Side-chain swaps in a minibinder against an Acinetobacter winged helix-turn-helix domain-containing protein

Target sequence: MDHSHIAAFQRFIAVIKAVANLPVATVKEVRNSAIPNLSCRQVQIYLKNLVETGYLRAVGNGSSEYRYYLTEQSKQLFNVTGEQS

Starting binder, 94 residues: MSEEELFEEILKAIADVMKASPEYQEIIERMAKKLGELDRKEEIKKKAAREFTELMMKLHLKQGGSIEDLRKNAKEFAEVFIEAFIDLMESLLQ

The site was a largely helical, hydrophobic face of the target, built from F9, F12, I13, L50, Y55, L77 and F78 and bordered by the more polar H5, K17, N49, E52 and T53. The binder lay against it mainly through helices 3 and 4. All structures and binding outcomes here were computed; nothing was made or measured. Each step started from the best design so far, called the parent.

Step 1 was Q25→D/E51→D/S91→D. Binder Q25, in helix 2, had no lasting contact, E51 in helix 3 leaned on target L77, and S91 in helix 4 grazed target N21. Upon these swaps, the complex was predicted to form more readily, and the variant became the parent. D25 stayed uninvolved, D51 kept target L77, and D91 made a salt bridge with target K17. That charge pair plausibly helped, though no swap was tried alone.

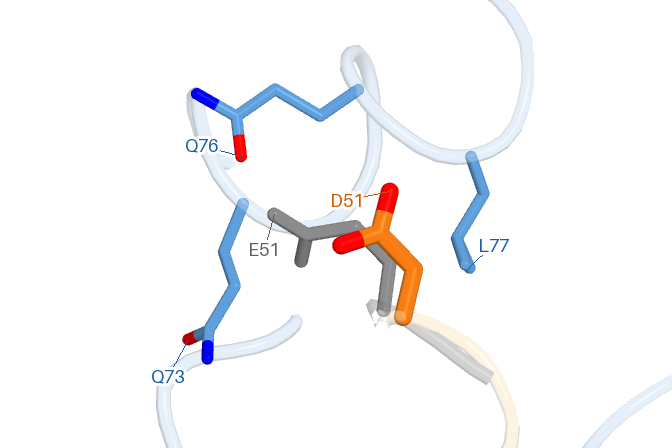
Binder E51→D near target Q73, Q76 and L77, with the old side chain gray, the new one orange and target residues blue. Dashes in these pictures mark polar contacts in a single prediction; only those that persist from model to model count as bonds in the text.

Step 2 was G65→P/F77→I. Binder G65, in a loop, brushed target H5, while F77 in helix 4 rested on target H5 and I6. Predicted binding trailed the parent's by far. No reliable placement emerged, so there were no contacts to read. Proline may have strained the loop, or isoleucine may have filled the ring's space poorly.

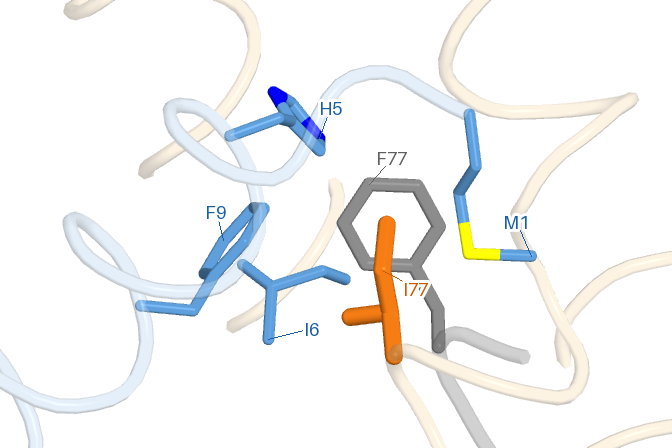
Binder F77→I beside target M1, H5, I6 and F9.

Step 3 was L55→W/L88→Y. Binder L55, in helix 3, touched target F9, Y55 and L77, with a backbone hydrogen bond to that tyrosine; L88 in helix 4 met target K17 and F78. Predicted binding after the swaps: reduced. Both rings reached more of the target, W55 finding F12, I13 and I16, but binder K58 lost target T53 and Y55. The added bulk may have disturbed the seating of helix 3.

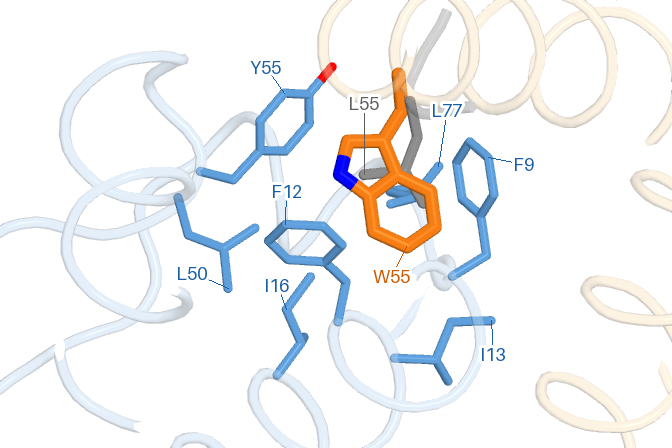
Binder L55→W among target F9, F12, I13, I16, Y55 and L77.

Step 4 was F52→Y/V80→I. Binder F52, in helix 3, skimmed target L77, and binder V80, in helix 4, touched target Q10. The swaps seemed to leave computed affinity about where it was, and the parent stayed. Y52 reached target F9 and I80 added target I6, but these contacts brought no evident net benefit.

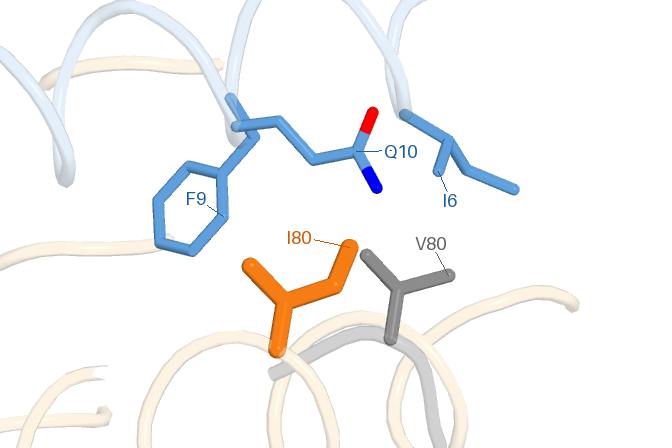
Binder V80→I next to target I6, F9 and Q10.

Step 5 was K58→R/K62→L, both in helix 3. Binder K58 lay on target T53 and Y55; K62 lay along target N49, E52 and T53, forming a salt bridge with E52. The variant was predicted to bind less strongly and was dropped. R58 hydrogen-bonded to the backbone of target T53, L62 kept only target N49, and binder L59 lost target T53. Thinner packing along this edge may have been the cost.

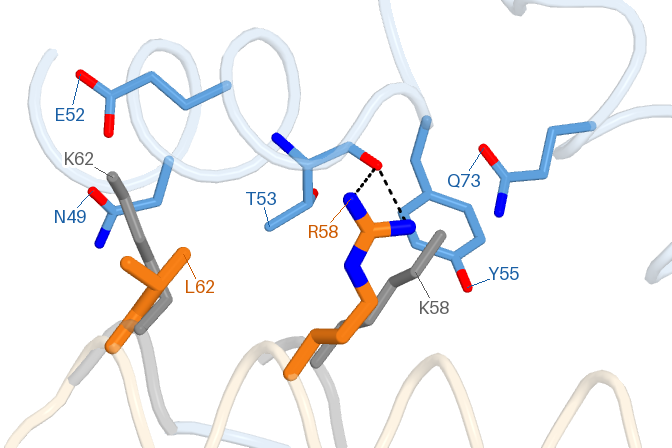
Binder K58→R/K62→L facing target N49, E52, T53 and Y55.

Step 6 was K58→L/L59→Y. Binder K58 still rested on target T53 and Y55, and its neighbor L59 nestled among target F12, L50 and T53. Once the swaps were made, the binder was expected to grip far more loosely than the parent. The complex had no dependable arrangement. Tyrosine may have been too large and polar for the leucine's niche, although the change at 58 could also have hurt.

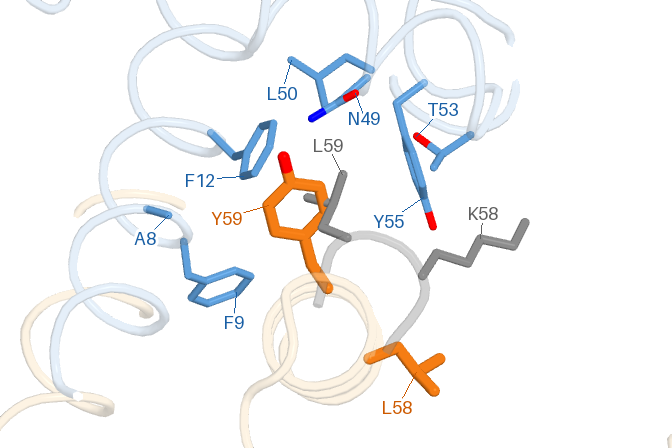
Binder K58→L/L59→Y laid onto the parent's pose, near target F12, L50, T53 and Y55.

Step 7 was K58→R/F77→Y, replacing the binder lysine on target T53 and Y55 and the phenylalanine on target H5 and I6. Upon this pair of swaps, the modelled complex formed more readily, making the variant the new parent. R58 hydrogen-bonded to the backbone of target T53, while Y77 touched target M1 and F9 and hydrogen-bonded to H5. The binder shifted, bringing its F52 onto target I13 and F78 and costing L55 its backbone hydrogen bond. R58 had made the same bond in step 5, which hinted at a role for the tyrosine without isolating it.

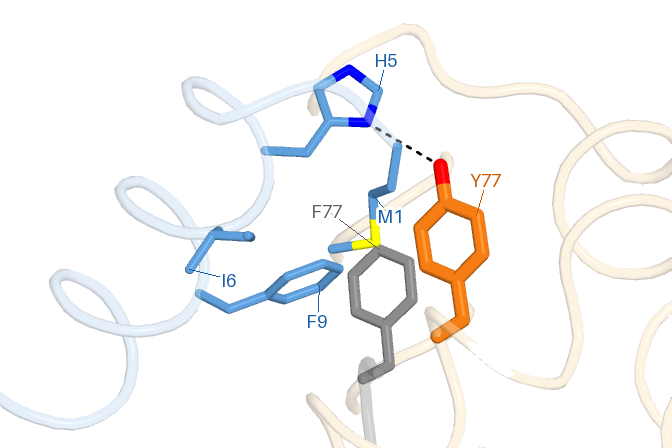
Binder F77→Y beside target M1, H5, I6 and F9.

Step 8 was L55→V/K62→Y. Binder L55 now sat on target T53 and Y55, and K62 still met target N49, E52 and T53. Computed binding fell far behind the parent's. No trustworthy pose was found. Valine is shorter than leucine and less suited to a helix, and a rigid ring at 62 may have crowded the edge; either could have contributed.

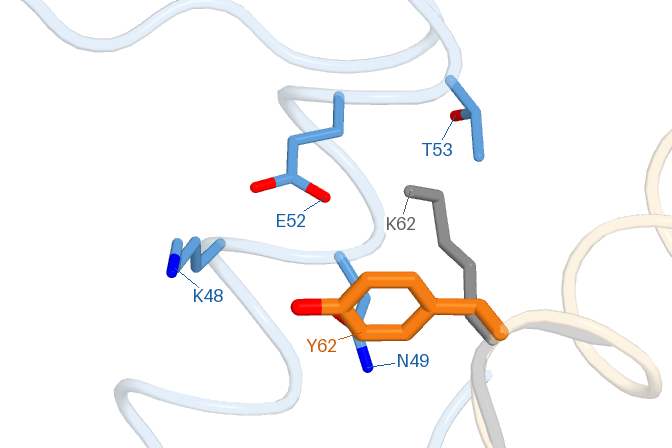
Binder K62→Y laid onto the parent's pose, by target K48, N49, E52 and T53.

Step 9 was D39→E/K62→L/Y77→F. Binder D39, in a loop, had no regular partner, K62 paired with target E52, and Y77 engaged target M1, H5 and F9. Predicted binding after the swaps: greatly reduced. E39 stayed free, L62 held only target N49, and F77 returned to target H5 and I6 without the hydrogen bond. The pose moved and binder F52 left target I13, suggesting that the arrangement from step 7 had partly come undone.

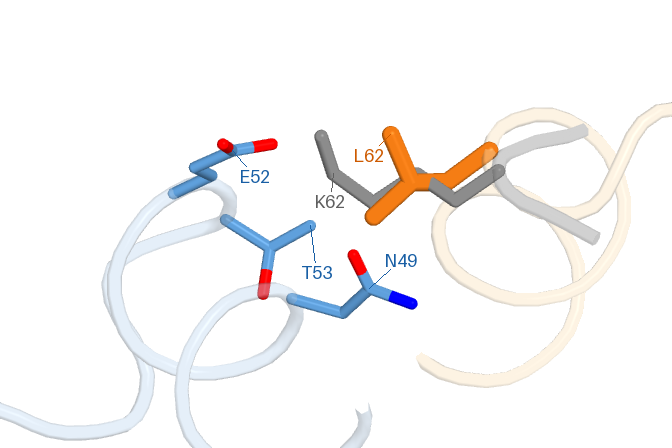
Binder K62→L opposite target N49, E52 and T53.

Step 10 was K62→R/D69→P. Binder K62 spanned target N49, E52 and T53, and D69, in helix 4, only just reached target H5. The swaps appeared to leave predicted affinity much lower. R62 kept the salt bridge to target E52 but lost its other partners, P69 made no lasting contact, and binder Y77 lost its hydrogen bond as the pose shifted. Proline, lacking a backbone NH, may have distorted helix 4. Keeping the charge pair was not enough.

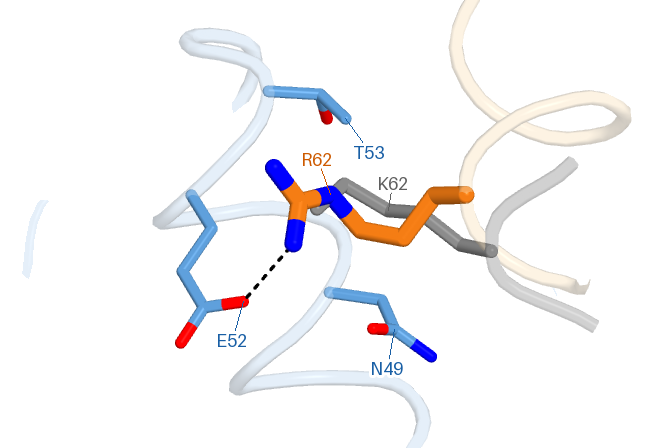
Binder K62→R alongside target N49, E52 and T53.

Step 11 was F52→D/L55→F. Binder F52 pressed against target I13, L77 and F78, and L55 against target T53 and Y55. The variant was expected to bind far less strongly. It could not be placed with confidence. A carboxylate against three hydrophobic side chains was a likely penalty, since it would shed water with no partner to compensate, and the larger residue at 55 may have added to it.

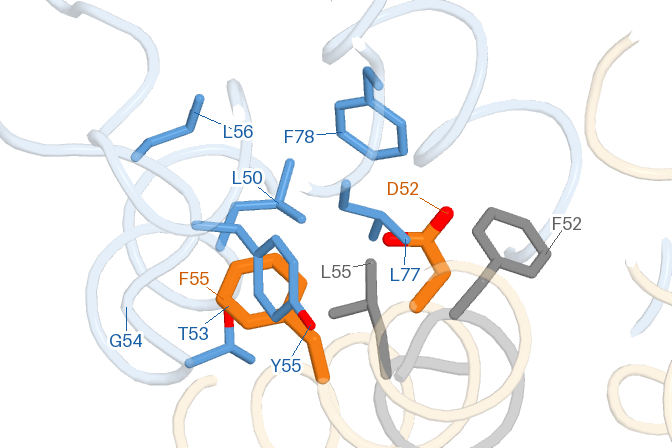
Binder F52→D/L55→F laid onto the parent's pose, near target T53, Y55, L77 and F78.

Step 12 was Q63→P/L88→I/M89→F. Binder Q63, in helix 3, touched target F12; in helix 4, L88 met target I13, I16, K17 and F78, and M89 also lay on F78. Once these swaps were in, the predicted grip was far looser than the parent's. No well-defined complex resulted. Proline may have broken the end of helix 3, or the reshaped side chains may have fitted badly around target F78.

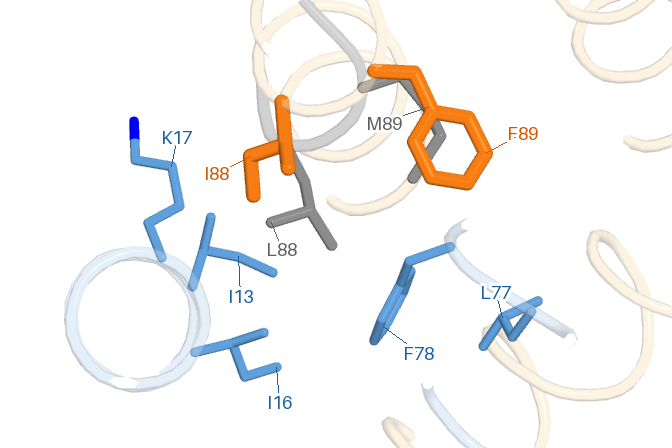
Binder L88→I/M89→F laid onto the parent's pose, against target I13, I16, K17 and F78.

Step 13 was E23→K/K62→L. Binder E23, in helix 2, had no persistent contact, while K62 lay on target N49, E52 and T53 with its salt bridge intact. Upon these swaps, the complex was predicted to form far more readily, and the variant became the parent. K23 stayed out of contact, and L62 rested on target N49 and E52. Binder L35, D51 and L59 picked up target N79, L77 and N49 respectively, though Y77 lost its hydrogen bond.

The same leucine had appeared in the losing variants of steps 5 and 9, both with binder F77 and E23. It may have needed the pose that came with Y77, or K23 may have acted through overall charge or the binder's own fold. The contacts did not settle this.

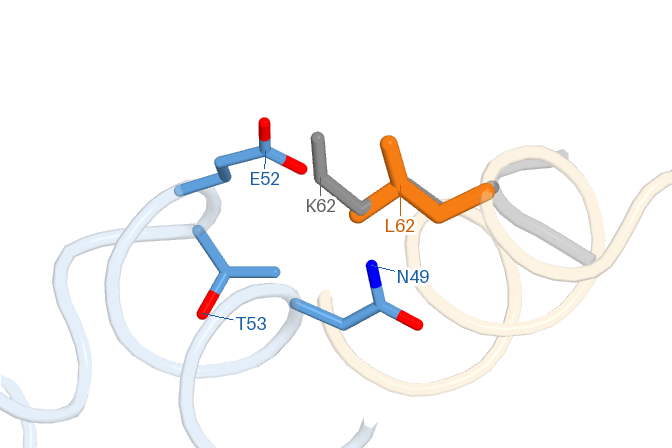
Binder K62→L with target N49, E52 and T53.

Step 14 was Y77→W/L93→I. Binder Y77 covered target M1, H5 and F9, and L93, at the end of helix 4, touched target V80. Modelled binding trailed that of the parent. W77 exchanged target H5 for I6, binder V80 lost target F9, and I93 no longer held the target, although binder D69 gained a hydrogen bond to the backbone of target D2. The fit may have suffered at either swapped position.

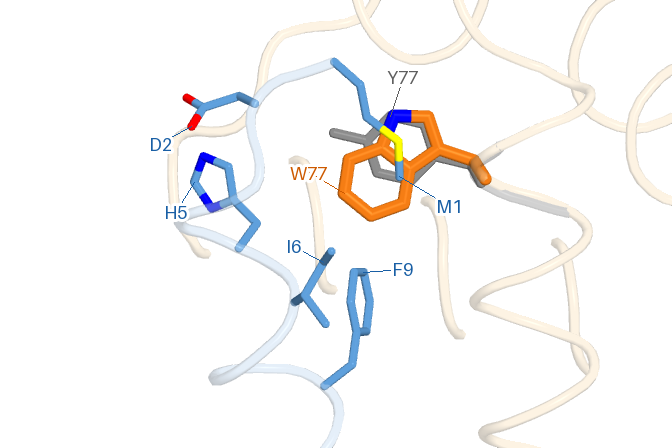
Binder Y77→W amid target M1, D2, H5, I6 and F9.

Step 15 was A48→M/Q63→Y/M89→F. Binder A48, in helix 3, grazed target L77, Q63 touched target F12 and now hydrogen-bonded to N49, and M89 lay on target F78. Computed binding after the swaps: sharply reduced. M48 met target L77, F89 kept target F78, and Y63 spread over target A8, F12 and Y46. The bond to target N49 was gone, however, as was binder L59's contact there. The extra bulk perhaps displaced a better-matched polar fit.

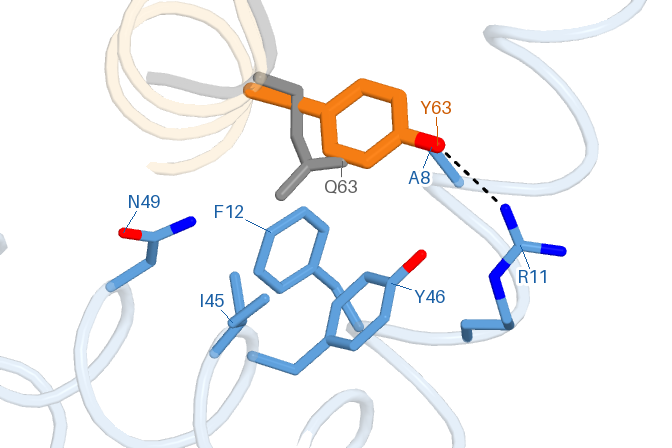
Binder Q63→Y near target A8, F12, Y46 and N49.

Step 16 was L62→M/Q63→Y/F85→V. Binder L62 rested on target N49 and E52, Q63 engaged target F12 and N49, and F85, in helix 4, lightly brushed target L77. The swaps seemed to leave predicted affinity far lower. No credible pose remained to inspect. Tyrosine at 63 was again a suspect, but shrinking F85 might also have loosened the binder's own core.

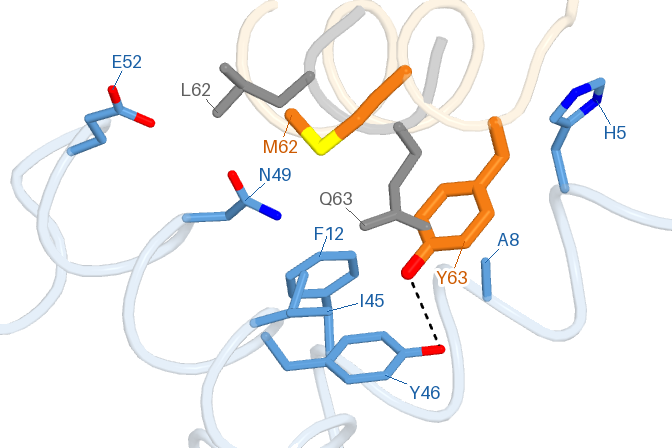
Binder L62→M/Q63→Y laid onto the parent's pose, by target F12, Y46, N49 and E52.

The best design was that of step 13, carrying E23→K/Q25→D/E51→D/K58→R/K62→L/F77→Y/S91→D. It was predicted to bind far better than the start, with a confidently modelled interface.

Final sequence: MSEEELFEEILKAIADVMKASPKYDEIIERMAKKLGELDRKEEIKKKAARDFTELMMRLHLLQGGSIEDLRKNAKEYAEVFIEAFIDLMEDLLQ

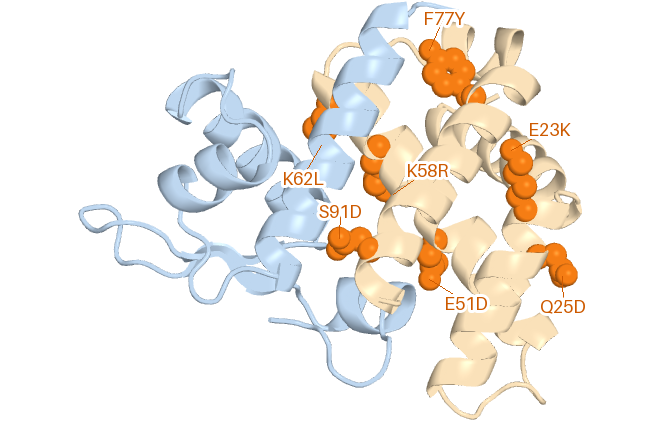
The final complex, with the target pale blue, the binder pale orange and side chains differing from the start as orange spheres.

The predictions favored a closely fitted hydrophobic center: binder F52 on target I13, L77 and F78; M56, Y77 and F81 around target F9; and leucines at 55, 59 and 88 on target Y55, F12 and I13 respectively, with binder M89 and L92 covering target F78. At the rim they favored binder R58 on target T53, Q63 hydrogen-bonding to target N49, and the acidic D87 and D91 near target K17 and N21. Leucine at binder position 62 was favored only alongside Y77 and K23, where the lysine's salt bridge was dispensable.

They disfavored variants with new aromatic rings at binder positions 55, 59, 62, 63, 88 or 89, an acid at 52, isoleucine or tryptophan at 77, or proline around the turn between helices 3 and 4. Because swaps came in groups, these cautions applied to combinations more firmly than to single residues. Larger side chains often touched more of this target without improving predicted binding.